# Designing a Minibinder Against a Strand of Roseburia Acylphosphatase

The target is an acylphosphatase from the gut bacterium Roseburia, possibly one domain of a longer protein. Acylphosphatases are small enzymes that split the carboxyl-phosphate bond of acylphosphates.

Target sequence: MSENRKIRVFYQFNGYVQGVGFRYRMSHLAGYFGVTGWVRNEYDGSVQAELQGLPEEIDMIIQRLCQDRYIEICSMDRKELPLDETERGFHVKY

The binder is an 86-residue minibinder, and the first version of it reads:

Starting binder: MAVSLRAITFGNVTLFVIEVEDGDRTRYFQVTHRADDAESVAEDRRIAQEFADVLKEALEQEDERSFLSRAVLLYERFRRRIRRRQ

Folding the sequences together gives this model.
């Protein structure tokens, strides 16, 4: 039986990730999968995000972003976080 | 801590992903290879494996701070080798 357990993860994305539709695509994918969290551009050119949902759905979001023609993710830092059981929706932060 | 290399292919694009696991943190280094032949993909996989092997050795010999600084520099050299071929 598959385990249906949510996780929460922090990601920092480095590479050519700003000005290429990254935040929009992540927000759209998160809405499609029902993943909650946020995404934000950082002043150093990176993008940070927190994603909460089923592990396989979070991984599919990351994989779809890696397949994008205009986004180039050169490196990522991933860290597991405690769940936020009150969180609703996925938001682009500024 | 562990270092692994994966290759993910979709269409004429191969993504080489090097994963470094360290406790509750994971760092990924990756390069997209757009190639229309298996020989070019195989060569870039060989280059990516070399980088993964160097990271693994550095991880065994250095503290975390030194390793992270060095890993960024090594990645830039690896990335330049692959981009020069494209």
């Amino acid at each position: 039986m598959s385990e249906n357990r949510k996780i929460r993860v922090f990601y920092q994305f480095n590479g050519y990730v700003q000005g290429v539709g990254f935040r929009y695509r992540m927000s759209h994918l998160a809405g499609y999968f029902g993943v909650t969290g946020w995404v934000r551009n950082e002043y150093d050119g990176s993008v940070q995000a927190e994603l909460q949902g089923l592990p396989e759905e979070i991984d599919m979001i990351i994989q779809r972003l890696c397949q994008d023609r205009y986004i180039e993710i050169c490196s990522m830092d991933r860290k597991e976080l405690p769940l936020d059981e009150t969180e609703r929706g996925f938001h682009v932060k500024y | 801590m562990a270092v692994s290399l994966r290759a993910i292919t979709f269409g004429n694009v191969t993504l080489f992903v090097i994963e470094v696991e360290d406790g509750d943190r994971t760092r990924y280094f990756q390069v997209t290879h757009r190639a229309d032949d298996a020989e070019s993909v195989a060569e870039d996989r060989r280059i990516a494996q070399e980088f993964a092997d160097v990271l693994k050795e550095a991880l065994e010999q250095e503290d975390e701070r030194s390793f992270l600084s060095r890993a960024v520099l090594l990645y830039e050299r690896f990335r330049r080798r692959i981009r020069r071929r494209q």

The structures here are modelled, and each verdict on binding is a prediction drawn from the modelled interface, not a measurement.

## The site and the starting interface

The binder sits along a target strand running from I73 to E80. Beside that strand lie a helix offering Q63, C66 and Q67, and a loop running from D68 to E72. The site mixes greasy spots (I73, M76), acids (D68, E72, D77) and bases (R69, R78, K79).

The binder's strand 3 does much of the work. T26, Y28 and Q30 pair backbone to backbone with the target's R78, M76 and C74, while R27 forms a salt bridge with D77. F10 and L15, on strands 1 and 2, cover Q67 and C66. On helix 2, Y75 reaches the backbone of C74, and R79 and R83 both form salt bridges with E72.

Mutations are tried in sequence, each time on the best design so far, called the baseline. A variant replaces the baseline only if it is predicted to bind better.

## The target helix, the E72 corner and the strand

Trial 1 is F10H, on the binder's strand 1. Relative to the baseline, it is predicted to bind worse, so F10 stays. The phenylalanine rests against the target's Q67; with histidine, the model settles on no reliable pose, so there are no new contacts to read. A likely reason is that histidine is more polar than the greasy ring it replaces.

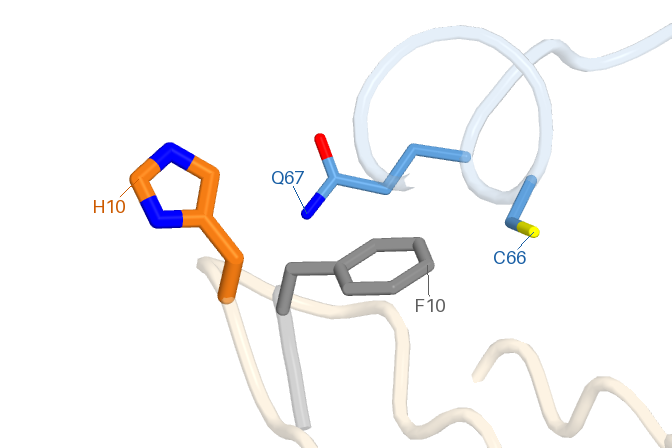
F10H beside the target's C66 and Q67, with the old side chain in gray, the new one in orange and the target's residues in blue. Here and below, any dashes link polar atoms that lie close in one sampled model; the text follows the consensus of the predictions, so the two can differ.

Trial 2 moves to helix 2 with R79Q/R83L. Against the baseline, the double variant loses on predicted affinity and is dropped. Both arginines form salt bridges with the target's E72, and neither replacement has a trustworthy placement. Removing both positive charges at once probably leaves that acid without a partner.

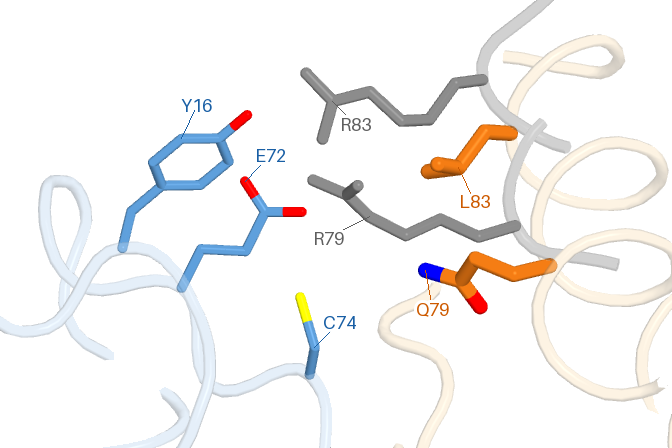
R79Q and R83L near the target's Y16, E72 and C74.

Trial 3 pairs L15E on strand 2 with T26M on strand 3. The change is predicted to hurt binding, and the baseline stands. L15 covers the target's C66, and T26 pairs through its backbone with R78. The variant's pose is too uncertain to show what becomes of either contact. Glutamate may be the problem, since it puts a charge where a greasy side chain sat, but the trial can't separate the two mutations.

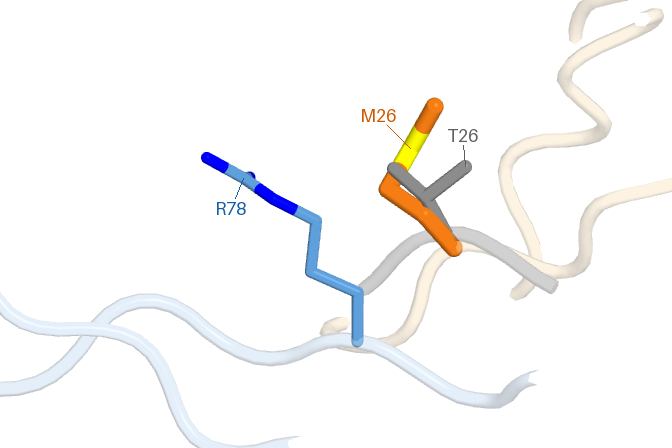
T26M next to the target's R78.

Trial 4 introduces two tryptophans, R34W at the far end of strand 3 and R79W on helix 2. Relative to the baseline, the pair is predicted to bind worse and is not kept. R34 makes only light contact with the target's D68 and R69, while R79 holds E72. No dependable pose emerges for the variant. One plausible cost is the loss of positive charge near two acids, D68 and E72.

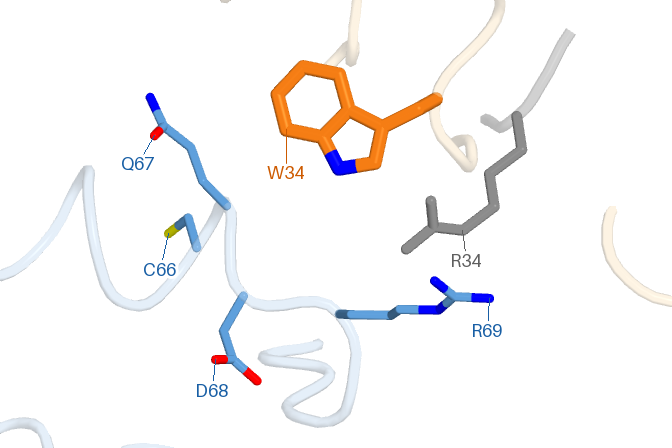
R34W, with the variant laid onto the earlier design's pose, near the target's C66, Q67, D68 and R69.

Trial 5 changes two strand 3 residues, R25K and Q30H. Against the baseline, this variant loses on predicted affinity, so both originals remain. R25 lies against the target's K79 despite their matching charges. Q30 pairs with C74 through its backbone, and its side chain hydrogen-bonds to the backbone of I73. The new contacts can't be read with confidence, and the old ones don't explain the loss. Lysine does keep the positive charge facing K79, so no relief is expected there.

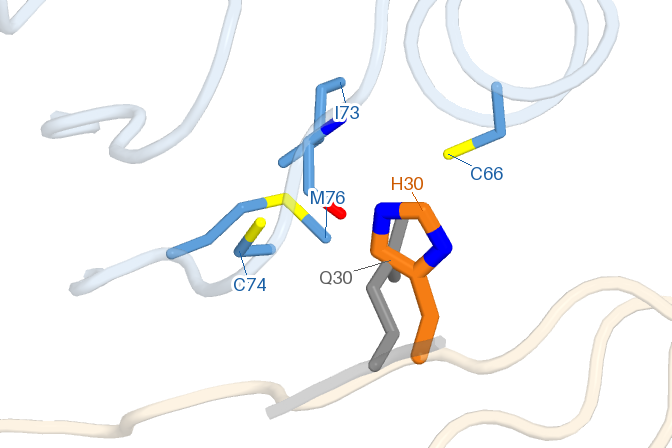
Q30H among the target's C66, I73, C74 and M76.

Trial 6 combines D24S, in the loop leading into strand 3, with R34L. The change is predicted to hurt binding and goes no further. D24 lightly touches the target's R78, K79 and E80, and R34 lightly touches D68 and R69. The variant has no well-defined pose. Both mutations erase a charge that had an opposite charge nearby, which may be why the design suffers.

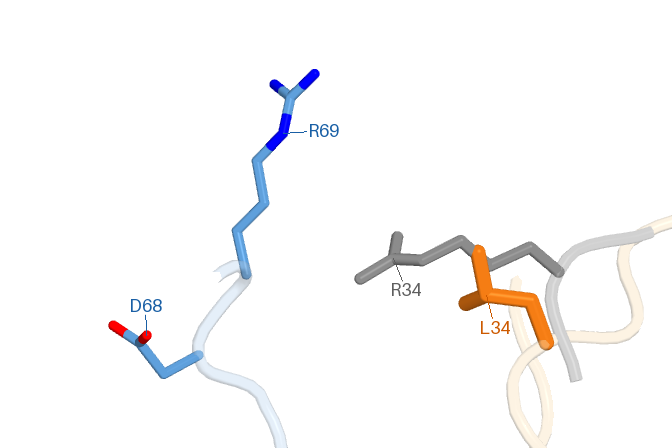
R34L, with the variant laid onto the earlier design's pose, near the target's D68 and R69.

Trial 7 is L15M/R25D. Relative to the baseline, it is predicted to bind worse, and L15 and R25 stay. Methionine is still greasy enough for the target's C66, and aspartate should in principle suit K79 better than arginine does. Yet the model finds no convincing arrangement, and the contacts offer no clear explanation.

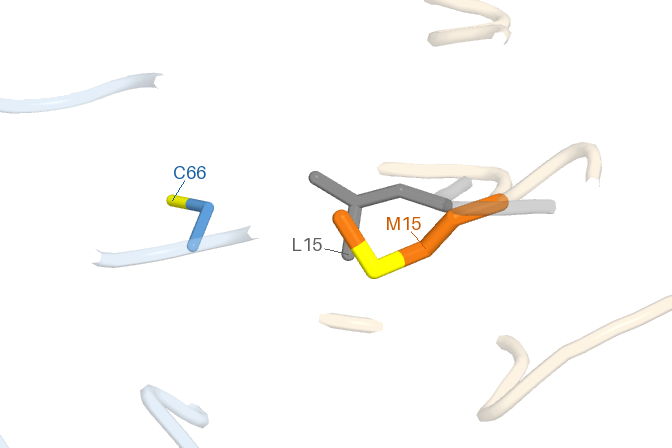
L15M, with the variant laid onto the earlier design's pose, at the target's C66.

## Helix 2 and the strand pairing

Trial 8 tests one mutation on helix 2, R79Y. Against the baseline, the variant wins on predicted affinity, and Y79 is carried forward. The arginine's salt bridge with the target's E72 gives way to a hydrogen bond, and the tyrosine also lies against the same residue. Tyrosine's mix of ring and hydroxyl may suit this spot, offering surface contact as well as a polar partner.

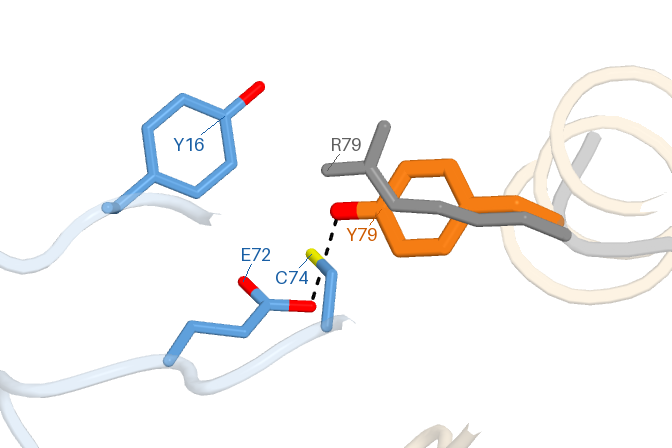
R79Y near the target's Y16, E72 and C74.

Trial 9 trims two strand 3 side chains, T26S and Y28F. The change is predicted to help binding, and both mutations join the baseline. Their own contacts hardly change: S26 still pairs with the target's R78, and F28 still pairs with M76 and covers M76 and R78. Nearby, F29 loses its contact with S75, and R25 again sits close to the like-charged K79. None of this accounts for the predicted gain.

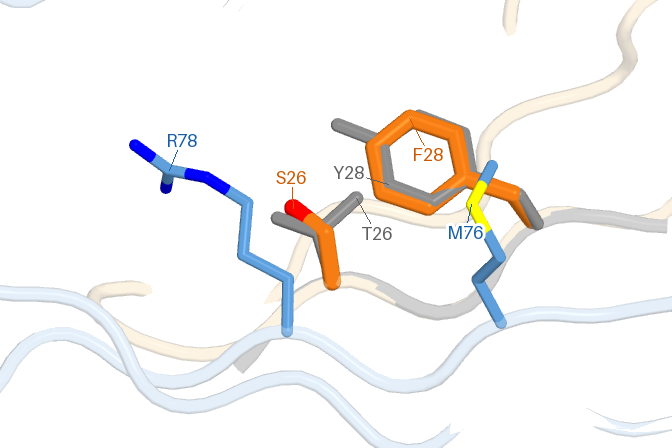
T26S and Y28F beside the target's M76 and R78.

Trial 10 is D24W/Y75V, one change in the loop and one on helix 2. Relative to the baseline, it is predicted to bind much worse, so D24 and Y75 are retained. D24 pairs through its backbone with the target's E80, and the side chain of Y75 hydrogen-bonds to the backbone of C74. The variant's pose is unreliable. Valine can't form a side-chain hydrogen bond, which may be part of the cost.

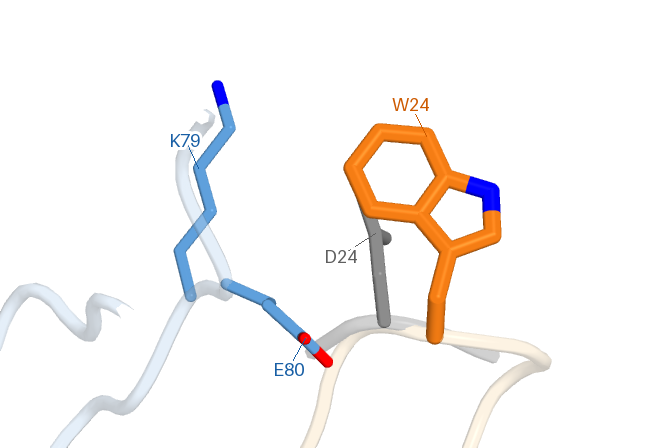
D24W near the target's K79 and E80.

Trial 11 returns to strand 3 with R25Y/F28Q. Against the baseline, this variant loses on predicted affinity and is set aside, even though some contacts improve. Y25 leaves the target's K79 and hydrogen-bonds to D77, F29 regains S75, and the R34 side chain reaches the backbone of D68. Q28 keeps its pairing with M76 but no longer covers R78. Losing the broad aromatic ring at position 28 may outweigh the gains.

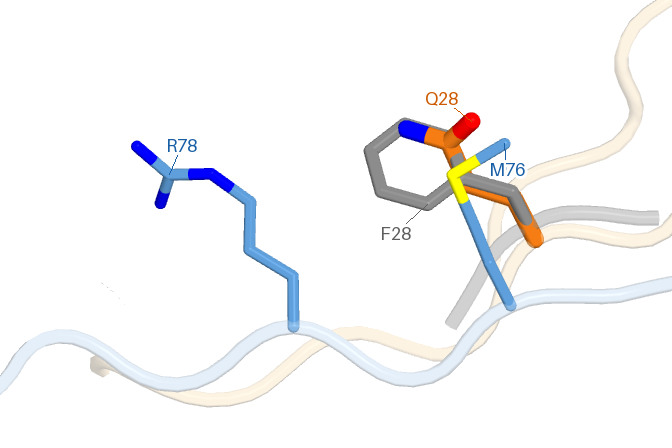
F28Q beside the target's M76 and R78.

Trial 12 makes four changes together, F10Y/L15M/S26D/F29V. The change is predicted to hurt binding badly, and none of the four is kept. In the baseline, F10 covers the target's Q67, L15 covers C66, S26 pairs with R78, and F29 lightly touches C74 and S75. The model is unsure where the variant sits. Valine's smaller side chain at position 29 may contribute, though nothing here isolates it.

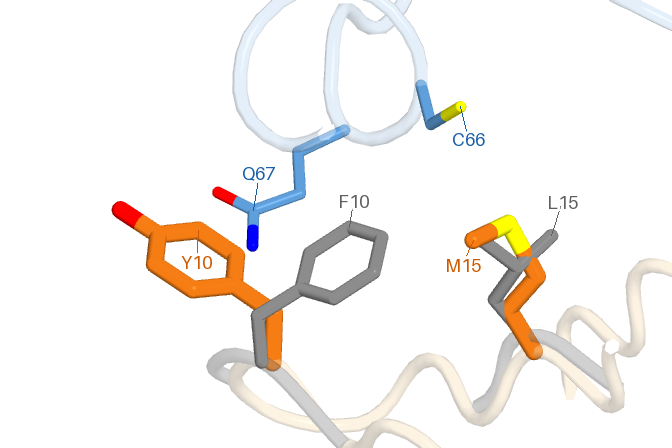
F10Y and L15M, with the variant laid onto the earlier design's pose, near the target's C66 and Q67.

Trial 13 also makes four changes, D24E/R25L/R27G/F28N, all in or just before strand 3. Relative to the baseline, the set is predicted to bind much worse, and the baseline is unchanged. Its contacts can't be resolved. R27 holds the target's D77 in a salt bridge, and glycine has no side chain to replace it. That is a likely contributor, but the other three mutations may matter too.

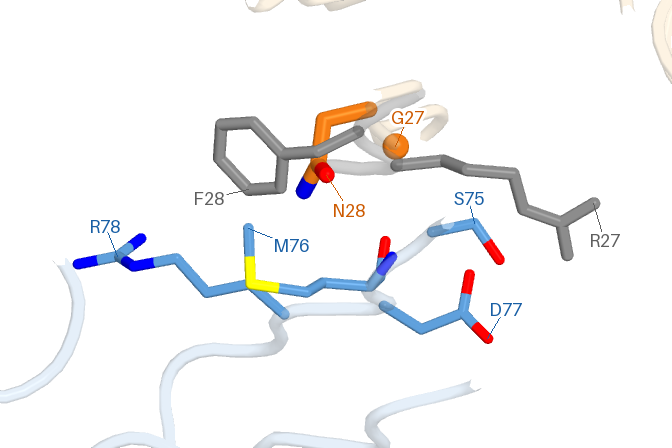
R27G and F28N, with the variant laid onto the earlier design's pose, near the target's S75, M76, D77 and R78.

## Strand 3 and helix 2 together

Trial 14 spans both elements with F28Y/Q30I/Y75N/Y79Q. Against the baseline, this variant wins on predicted affinity, and all four mutations are carried forward. Y28 keeps the contacts F28 had with the target's M76 and R78. I30 gives up the side-chain hydrogen bond to I73's backbone but still pairs with C74, and it now covers both I73 and M76. Q79 shifts from E72 to C74, while N75 only grazes C74 and S75. Elsewhere, R27 lies against D77, F29 against S75, and R34 reaches the backbone of D68. A greasy isoleucine between two greasy target residues is a plausible source of the gain, but the credit can't be assigned to one mutation.

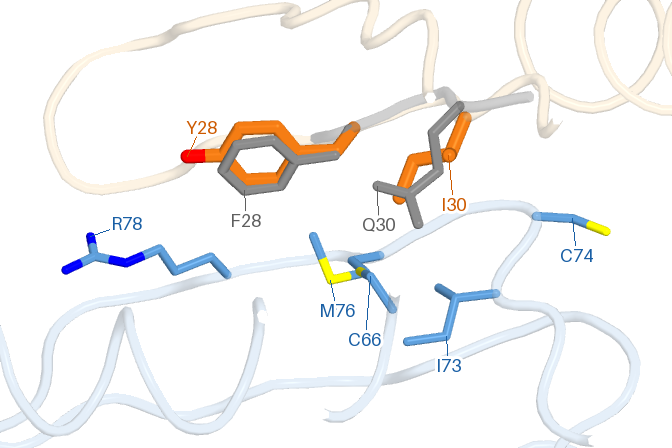
F28Y and Q30I among the target's C66, I73, C74, M76 and R78.

Trial 15 places large aromatics at two positions, S26W and Q79F. The change is predicted to hurt binding badly, so S26 and Q79 stay. S26 pairs with the target's R78 through its backbone, and Q79 rests on C74. Neither new residue can be placed with confidence. Tryptophan may simply be too bulky where a small serine served.

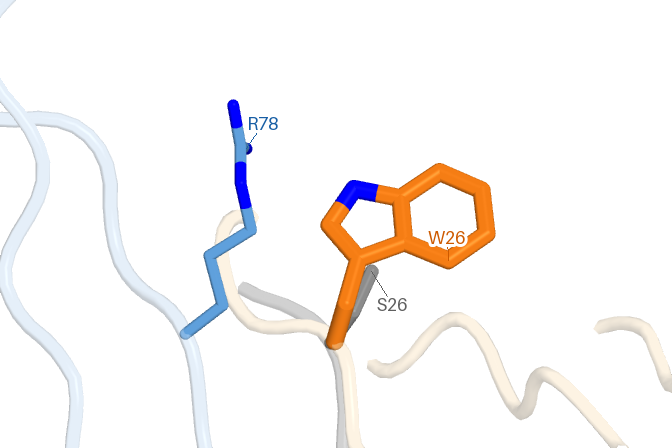
S26W next to the target's R78.

Trial 16 is a single mutation near the end of strand 3, T32V. Relative to the baseline, it is predicted to bind worse, and T32 remains. Threonine grazes the target's E72 and I73, whereas valine only brushes C66. D24 gains a salt bridge with K79, but that doesn't rescue the prediction. Losing a polar hydroxyl near acidic E72 may be the reason.

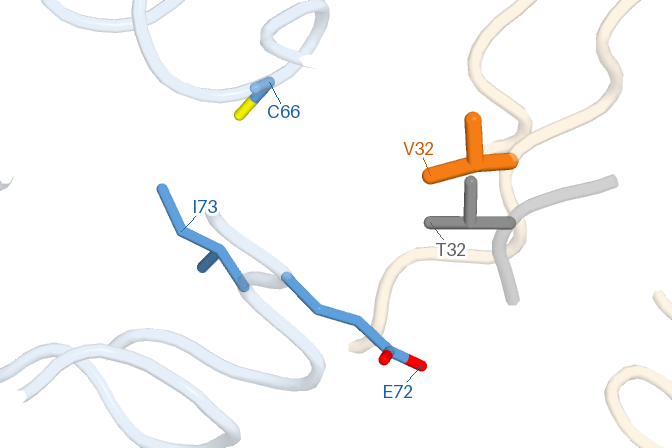
T32V near the target's C66, E72 and I73.

## Back to strand 1 and the edges of the site

Trial 17 pairs F10M with R83L. Against the baseline, the variant ties on predicted affinity, so the baseline is left as it was. M10 touches the target's Q63 as well as Q67, and its backbone gains a hydrogen bond to Q67. L83 still lies against Y16 but loses R83's hydrogen bond to Y16 and salt bridge with E72. R34 picks up a salt bridge with E72 instead. Gains at one end may be offsetting losses at the other.

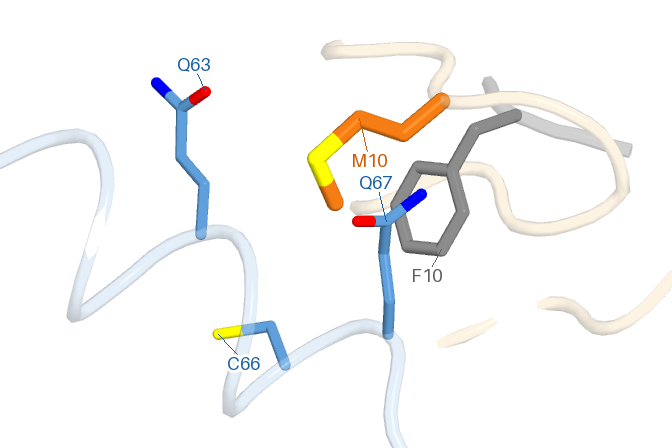
F10M among the target's Q63, C66 and Q67.

Trial 18 is F29L/N75E. The change is predicted to hurt binding, and F29 and N75 stay. L29 only skims the target's C74 and S75, where F29 had lain firmly against S75. E75 holds no steady contact, and Q79 loses its hold on C74. R27 gains a hydrogen bond to S75, which isn't enough to compensate. Leucine lacks the broad ring of phenylalanine, and that may weaken this stretch.

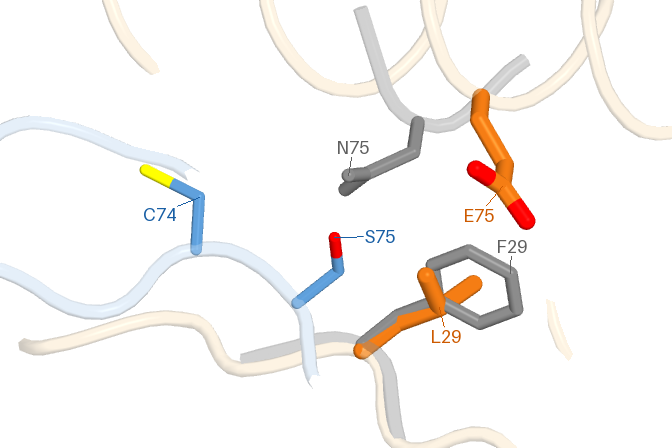
F29L and N75E near the target's C74 and S75.

Trial 19 puts leucine at two positions, F10L and R25L. Relative to the baseline, the pair is predicted to bind better, and both mutations are adopted. L10 touches the target's Q63 and Q67, and its backbone hydrogen-bonds to Q67. L25 makes only light contact with D77, R78 and K79, but no longer sets a positive charge against K79. D36 gains a salt bridge with R69, while D24 loses its backbone pairing with E80. The wider contact at position 10 may explain the gain, though the two mutations aren't tested apart.

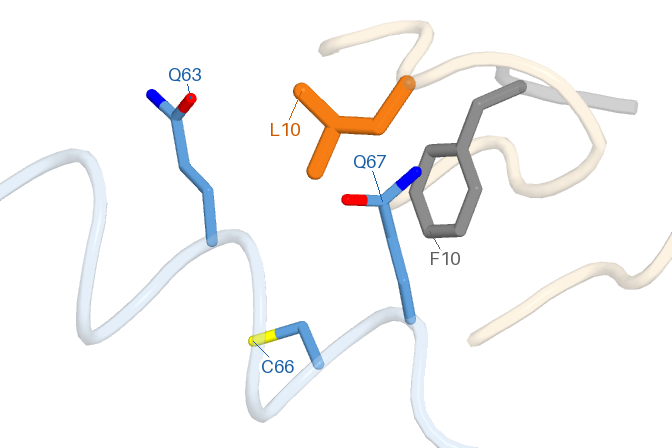
F10L among the target's Q63, C66 and Q67.

## The final design

The trial 19 design is the best of the run, and it is predicted to bind far better than the starting binder. It differs from the start by F10L, R25L, T26S, Q30I, Y75N and R79Q; position 28 went to phenylalanine and back to tyrosine.

Final binder: MAVSLRAITLGNVTLFVIEVEDGDLSRYFIVTHRADDAESVAEDRRIAQEFADVLKEALEQEDERSFLSRAVLLNERFQRRIRRRQ

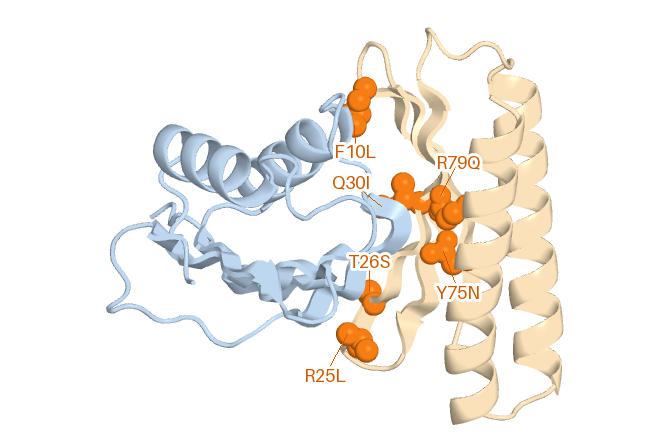
The whole final complex, with the target in pale blue, the binder in pale orange and the side chains that differ from the start as orange spheres.

## What this target wants from a binder

The predictions favor a binder strand that pairs with the target's strand through S26, Y28 and I30, which meet R78, M76 and C74. Position 26 seems to want a small residue: threonine and serine both serve, while methionine, aspartate and tryptophan appear only in losing combinations. Position 28 favors an aromatic, either tyrosine or phenylalanine, over glutamine or asparagine. At position 30, isoleucine suits greasy I73 and M76, though it arrived with three other mutations.

Between these, R27 answers D77 with an opposite charge, and F29 covers S75. Leucine and valine at position 29 both came in losing sets, so keeping the aromatic looks sensible.

Facing the target's helix, position 10 favors a flexible, greasy side chain such as leucine, and histidine is best avoided. L15 belongs over C66; glutamate and methionine there never appeared in an improved design.

On helix 2, positions 75 and 79 favor side chains able to hydrogen-bond. In the final model, N75 and Q79 both reach the backbone of C74. Tyrosine also improved on arginine at position 79 when tested alone, whereas tryptophan and phenylalanine came in losing pairs. R83 is worth keeping for E72 and Y16, although its replacement by leucine was once part of a tie.

At the edges, R34 reaches the backbone of D68 and I71, and D36 pairs with R69. Replacing R34 with tryptophan or leucine coincided with losses, as did every change to D24, always alongside other mutations. T32V lost on its own, so threonine is the safer choice there. Position 25 is the least settled: leucine features in the final design but also in a poor four-mutation set, and lysine, aspartate and tyrosine came only in losing pairs.

The broad advice from these predictions is to keep the strand pairing, match the charges at D77 and E72, put greasy side chains over I73 and M76, and avoid bulk at position 26. These remain computed preferences, and whether any of these designs really binds is unknown.